# Side-chain substitutions in a minibinder against NADPH-dependent 7-cyano-7-deazaguanine reductase

The target was NADPH-dependent 7-cyano-7-deazaguanine reductase from Deltaproteobacteria.

Target sequence: MANDLPEKHGTKLIAEAKLEPIEFKYQDPPSLIYFTCPEGTSLCPRSGFPDFWTAHIWYVPQKYLVELKSLKIYINKFRNESHYHEELAHLILRDLVEVLRPHYLKIVMDYTRRGNIQTDVIVERFEPSYQGPRAPEWKVRYDFR

Starting binder sequence: GVTLNFIDKDGDILELEVDLEEVEKAQKQGFNLIFPVDDDDDMYWVMLEKLDDDNRYRISVRNDNGDFVVVKEFDEDEDDEVFVDLDDDNQ

Modelled complex:
Amino acid sequence: MANDLPEKHGTKLIAEAKLEPIEFKYQDPPSLIYFTCPEGTSLCPRSGFPDFWTAHIWYVPQKYLVELKSLKIYINKFRNESHYHEELAHLILRDLVEVLRPHYLKIVMDYTRRGNIQTDVIVERFEPSYQGPRAPEWKVRYDFR
Amino acid sequence: GVTLNFIDKDGDILELEVDLEEVEKAQKQGFNLIFPVDDDDDMYWVMLEKLDDDNRYRISVRNDNGDFVVVKEFDEDEDDEVFVDLDDDNQ
């Protein structure tokens, strides 16, 4: 008997995940939005093992906030995708810029430490006309033994 | 830093650690600081502001009309944990 596919149904929902905007009406004064995605997972292209990370996201909205449930699903899809550390940070930045068109966006991908190396990937983008303040400076951490 | 404890409508607590120096920096740069608080069924937009009076801070929550309504004020020198009730529709 042909009975496929609980896995295909779940996989389809994740593959169709899209970031969604919601309207934001508080432009004056500008607002700095900050949140984290603390349980991020993606696959290492070289080894196939999972990488674990926290994404820190700051943005100054123009017209849109990100809808949080869509963001959760969007972030979760990366657990099935292979990405280099730097590639993933830029992908997320590009996708958020496309949906939100913010004045300013900064992302820090804080990868779980491996051995004596801590990896933080910092990406930041300004709308060309943006002259306002920036997100806080991110300090790179070292753990010397 | 200060711990903000948001109490949802089911009585569950959502904990957030806040670096008040970063709030102060944002305010000096002319920004309101807004962050989401996620409670399974609802998302709340929360604003945290430093008041001009020394070490006092204000917490506001966005209501259904899109307005931020003040729900709490606290003093940095006297409070290291703050509890905020997200469900205040009995007023």

All structures and changes in binding were computed rather than measured.

## W to Y at position 45

In the starting design, the first reference, W45 on binder strand 4 rested against target I33 and L65. Carrying tyrosine instead, the binder was predicted to interact far more strongly, and this mutant became the reference. Y45 contacted target I22, F35, L65 and L68 and hydrogen-bonded to the V66 backbone. The smaller ring probably fitted this hydrophobic patch better.

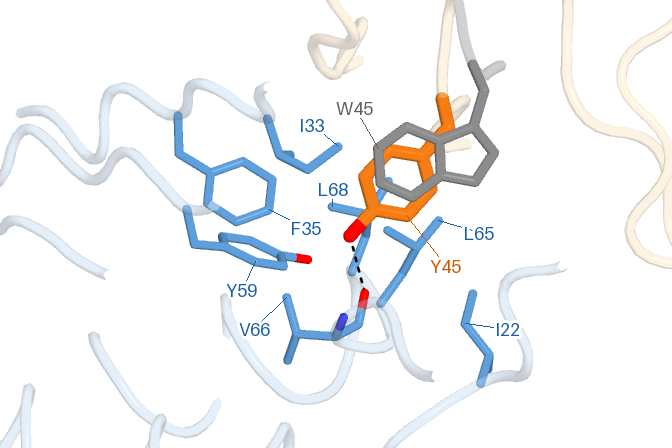
W to Y at position 45, with the old side chain gray, the new one orange and target residues, including I22, F35, L65, V66 and L68, blue. Here and below, any dashes link polar atoms that lie close in one sampled model; the text goes by what most predictions agree on, which may be fewer bonds.

## F to M at position 68

Binder F68, on strand 6, met target Y26 through packing and a backbone hydrogen bond. The methionine mutant was predicted to be strongly affinity-lowering and was discarded. M68 held no stable contact, and packing changed elsewhere, with binder Y45 losing target I22 and F35. The aromatic pairing may have anchored this edge of the interface.

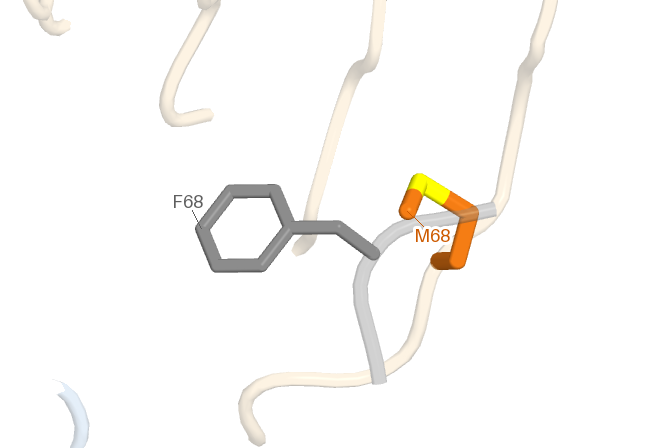
F to M at position 68, with the old binder overlaid on the new pose and no target residue near enough to draw.

## F to W at position 31, D to Q at position 41 and Y to M at position 44

Binder loop residue F31 lay against target P30, S31, L32 and P133, while binder D41 (loop) and Y44 (strand 4) grazed target K69 and L68, respectively. Here the substitutions lowered predicted binding and were dropped. W31 kept all its neighbours except S31, Q41 lost contact and M44 remained marginal. Extra bulk or lost charge could have contributed, but neither was tested alone.

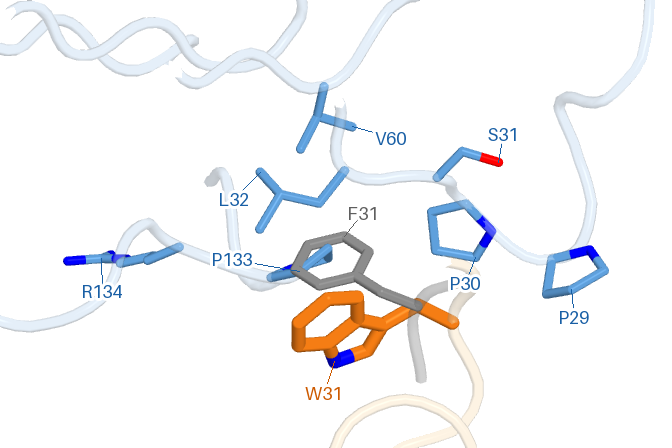
F to W at position 31, beside target P30, S31, L32 and P133.

## D to G at position 67

Binder D67, on strand 6, formed a salt bridge with target K25. With glycine, the modelled interaction was weaker, and the reference stood. G67 only brushed target Y26, so the cost plausibly came from losing the charge pair and loosening the strand.

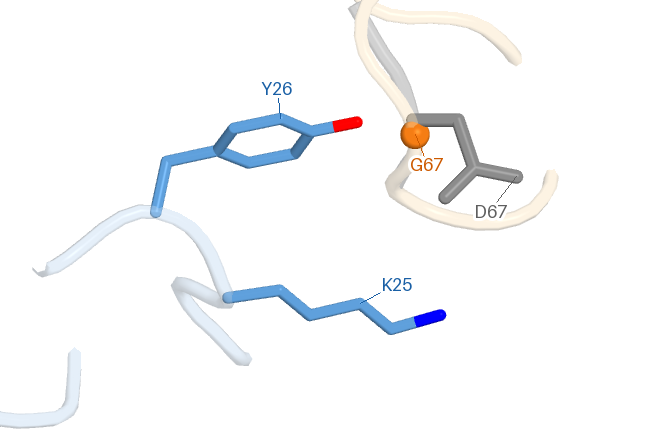
D to G at position 67, with target K25 and Y26.

## F to Y at position 31

Binder F31, touching target P30, S31, L32 and P133, was next changed alone. The tyrosine mutant was computed to be affinity-enhancing and became the reference. Y31 retained P30, L32 and P133, while binder N32 took up packing against target S31. No hydrogen bond appeared for the added hydroxyl, leaving the gain largely unexplained.

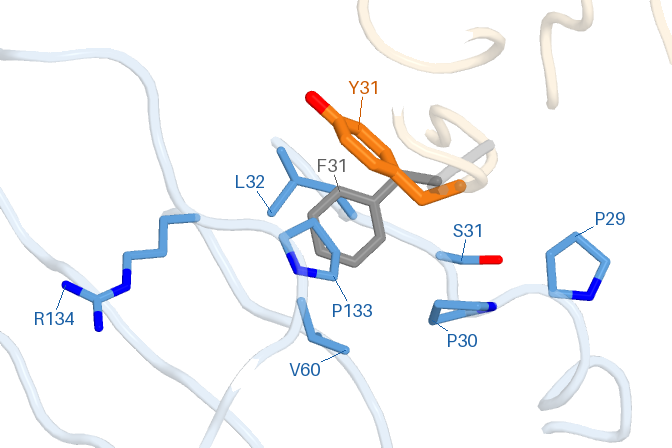
F to Y at position 31, among target P30, S31, L32 and P133.

## M to H at position 43, R to F at position 62 and D to N at position 64

Binder M43 (strand 4) touched target L68 and K69. Binder R62 (strand 5) lay against target I22 and hydrogen-bonded to the E23 backbone, whereas binder D64 (loop) had no lasting partner. Together the substitutions reduced predicted binding, and none was kept. H43 preserved its neighbours and N64 stayed free, but F62 contacted target I22 and L65 without the hydrogen bond. That loss may have mattered, as may a broken salt bridge between binder D38 and target K72.

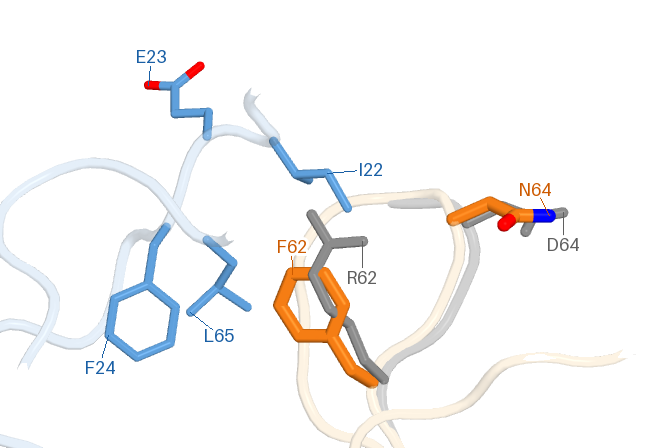
R to F at position 62 and D to N at position 64, with target I22, E23, F24 and L65.

## R to F at position 62

This mutant isolated the replacement of binder R62, the partner of target I22 and E23. Its computed interaction was far weaker than that of the reference, so arginine stayed. F62 touched only target L65, and binder F68 lost its hydrogen bond to target Y26. A hydrophobic ring apparently could not replace arginine's long polar reach to the target backbone.

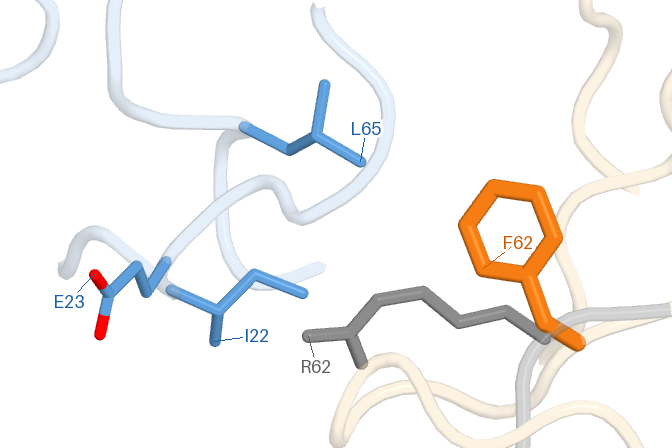
R to F at position 62, near target I22, E23 and L65.

## Y to P at position 31

Binder Y31 covered target P30, L32 and P133. The proline mutant was predicted to be sharply affinity-lowering and was rejected. P31 exchanged target P30 for S31, while binder N32 and L33 lost their packing. Proline probably offered too little surface and constrained the entry into strand 3.

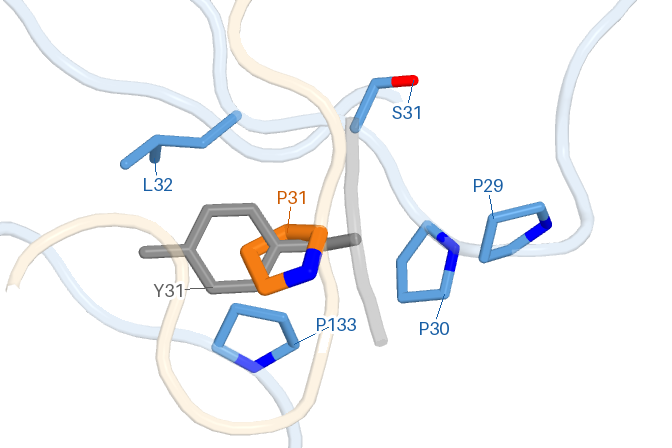
Y to P at position 31, with target P30, S31, L32 and P133.

## I to D at position 34

On strand 3, binder I34 contacted target F24, S31 and I33, and its backbone paired with target L32 and Y34. Here aspartate greatly lowered modelled binding and was not retained. D34 kept the pairing and hydrogen-bonded to S31, but lost F24 and I33 as the binder shifted. Placing a charge against these hydrophobic residues was probably costly.

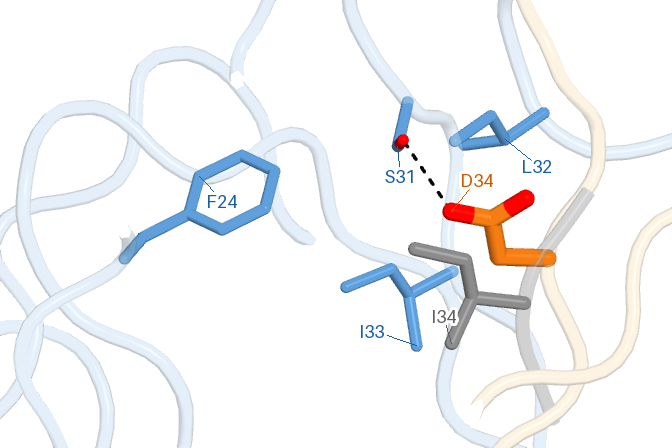
I to D at position 34, beside target F24, S31, L32 and I33.

## M to R at position 47

Binder M47, on strand 4, only skimmed target Y26. Carrying arginine, the binder formed a predicted interaction that roughly matched that of the reference, which remained in place. R47 was equally peripheral, which suggested why the charge was tolerated.

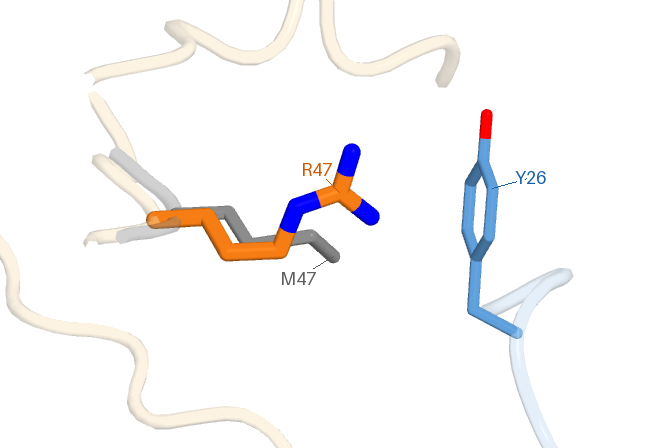
M to R at position 47, near target Y26.

## Y to W at position 45

This reversion removed binder Y45, which contacted target I22, F35, L65, L68 and the V66 backbone. It was computed to be strongly affinity-lowering, and tyrosine stayed. W45 nevertheless packed against target I33, F35, L65, V66 and L68 and also hydrogen-bonded to V66. That bond alone therefore could not explain tyrosine's advantage, which more likely reflected shape.

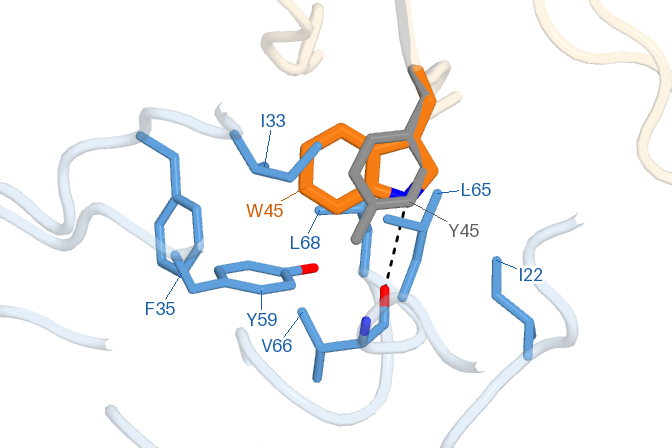
Y to W at position 45, among target I22, I33, F35, L65, V66 and L68.

## Q to R at position 29, P to G at position 36 and M to H at position 43

Binder Q29 (helix 1) had no persistent contact, P36 (strand 3) touched target F35 and L68, and M43 touched target L68 and K69. Here the substitutions raised predicted binding, and all entered the reference. R29 remained free and H43 kept the same partners, but G36 formed a backbone hydrogen bond with target Y34. Binder F35 also gained packing against Y34, and binder N32 hydrogen-bonded to target S31 and the P29 backbone. Glycine has the amide hydrogen that proline lacks and may have extended the strand pairing, although no mutant isolated it.

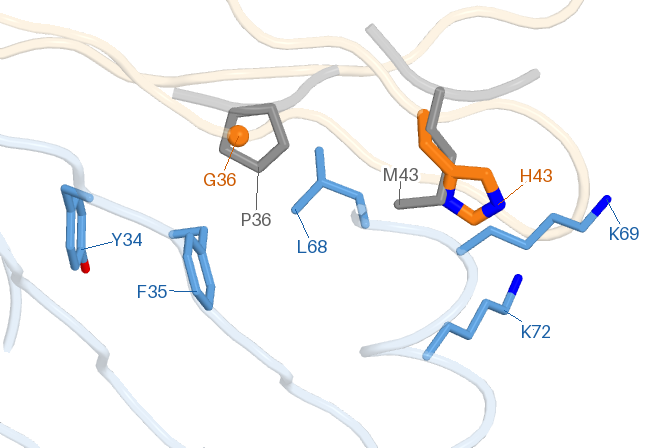
M to H at position 43 and P to G at position 36, with target Y34, F35, L68, K69 and K72.

## E to D at position 22

Binder E22, on helix 1, leaned on target P136. With aspartate, the modelled interaction was about as strong, and the reference was unchanged. The shorter D22 scarcely reached P136, suggesting that this contact contributed little.

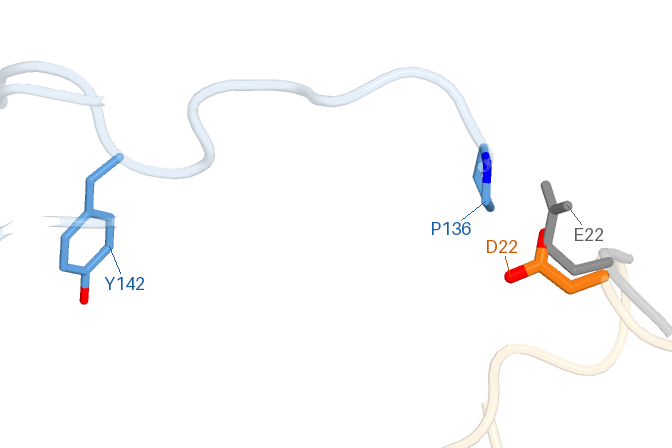
E to D at position 22, near target P136 and Y142.

## E to N at position 22, G to N at position 36 and D to K at position 67

Binder E22, G36 and D67 engaged target P136, Y34 and K25, respectively. The combined mutant was predicted to be severely affinity-lowering and was set aside. It could not be placed reliably on the target, so its contacts were unknown. Repulsion between binder K67 and target K25 was one untested possibility.

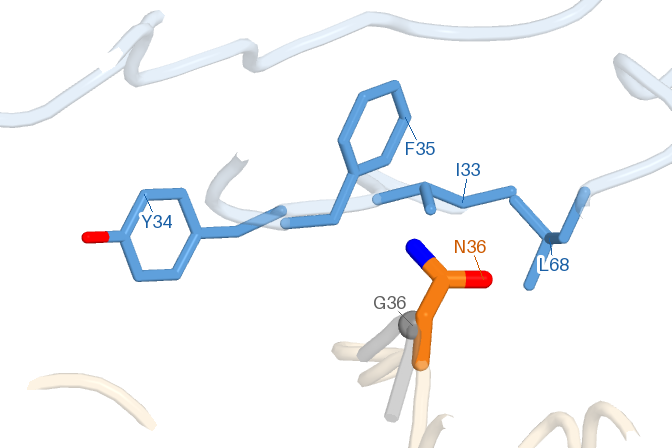
G to N at position 36, with target I33, Y34, F35 and L68.

## Y to F at position 31

Binder Y31 still lay against target P30, L32 and P133. Here restoring phenylalanine lowered computed binding, so tyrosine was kept. F31 had the same partners, but binder N32 lost its bond to target P29, and binder M47 its packing against target Y26. The hydroxyl may thus have helped indirectly.

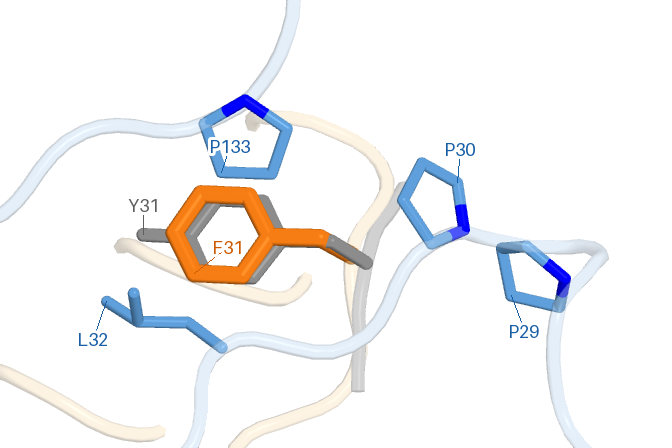
Y to F at position 31, beside target P29, P30, L32 and P133.

## E to K at position 17, D to E at position 39 and Y to K at position 45

Binder E17 (strand 2) had no stable partner, and D39 (loop) grazed target K72. Binder Y45 now contacted target I33, L65 and L68 and hydrogen-bonded to Y59 and the V66 backbone. Carrying these substitutions, the binder was expected to interact far more weakly, and the reference stood. K17 and E39 made no lasting contact, while K45 retained only L65 and the V66 bond. Losing the ring was the likeliest cause, though it was not isolated.

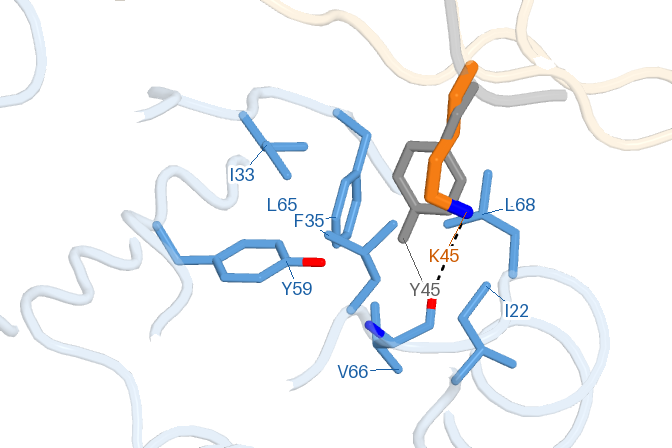
Y to K at position 45, among target I33, Y59, L65, V66 and L68.

## F to Y at position 35, M to R at position 47 and D to N at position 64

Binder F35 (strand 3) and M47 rested on target Y34 and Y26, respectively, while binder D64 was unengaged. The mutant was predicted to be roughly affinity-preserving and was not adopted. Y35 still met Y34, R47 brushed Y26 and N64 remained free, consistent with conservative or peripheral changes.

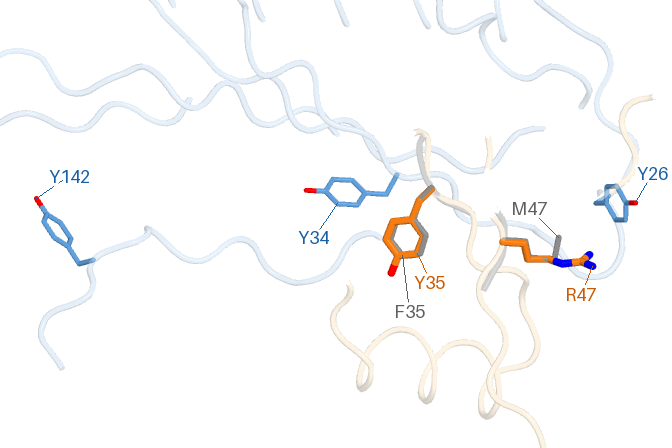
F to Y at position 35 and M to R at position 47, with target Y26, Y34 and Y142.

## The final design and what the predictions favored

The best design carried Q to R at position 29, F to Y at position 31, P to G at position 36, M to H at position 43 and W to Y at position 45. Its interface was modelled with confidence, and its predicted binding far exceeded that of the start.

Final binder sequence: GVTLNFIDKDGDILELEVDLEEVEKAQKRGYNLIFGVDDDDDHYYVMLEKLDDDNRYRISVRNDNGDFVVVKEFDEDEDDEVFVDLDDDNQ

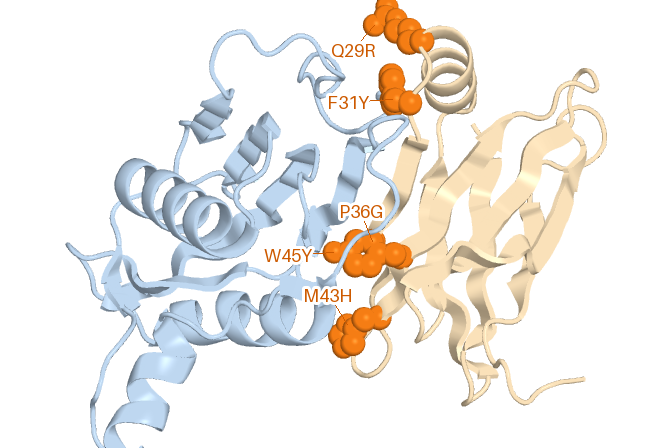
The final complex, with the target pale blue, the binder pale orange and side chains that differ from the start as orange spheres.

The predictions favored a binder whose strand 3 paired with the target backbone from P30 to Y34, with hydrophobic I34 facing target F24 and I33 and, less certainly, glycine at binder position 36. Tyrosine was preferred at binder position 45, against target L65 and L68, and at position 31, against target P30, L32 and P133. Along target residues 22 to 26, the binder did best with a long hydrogen-bond donor (R62) for the E23 backbone, an acid (D67) for K25 and an aromatic ring (F68) for Y26.

Binder positions 22, 35, 47 and 64 tolerated some variation. The predictions disfavored tryptophan at position 45, proline at 31, aspartate at 34, phenylalanine at 62, glycine at 67 and methionine at 68.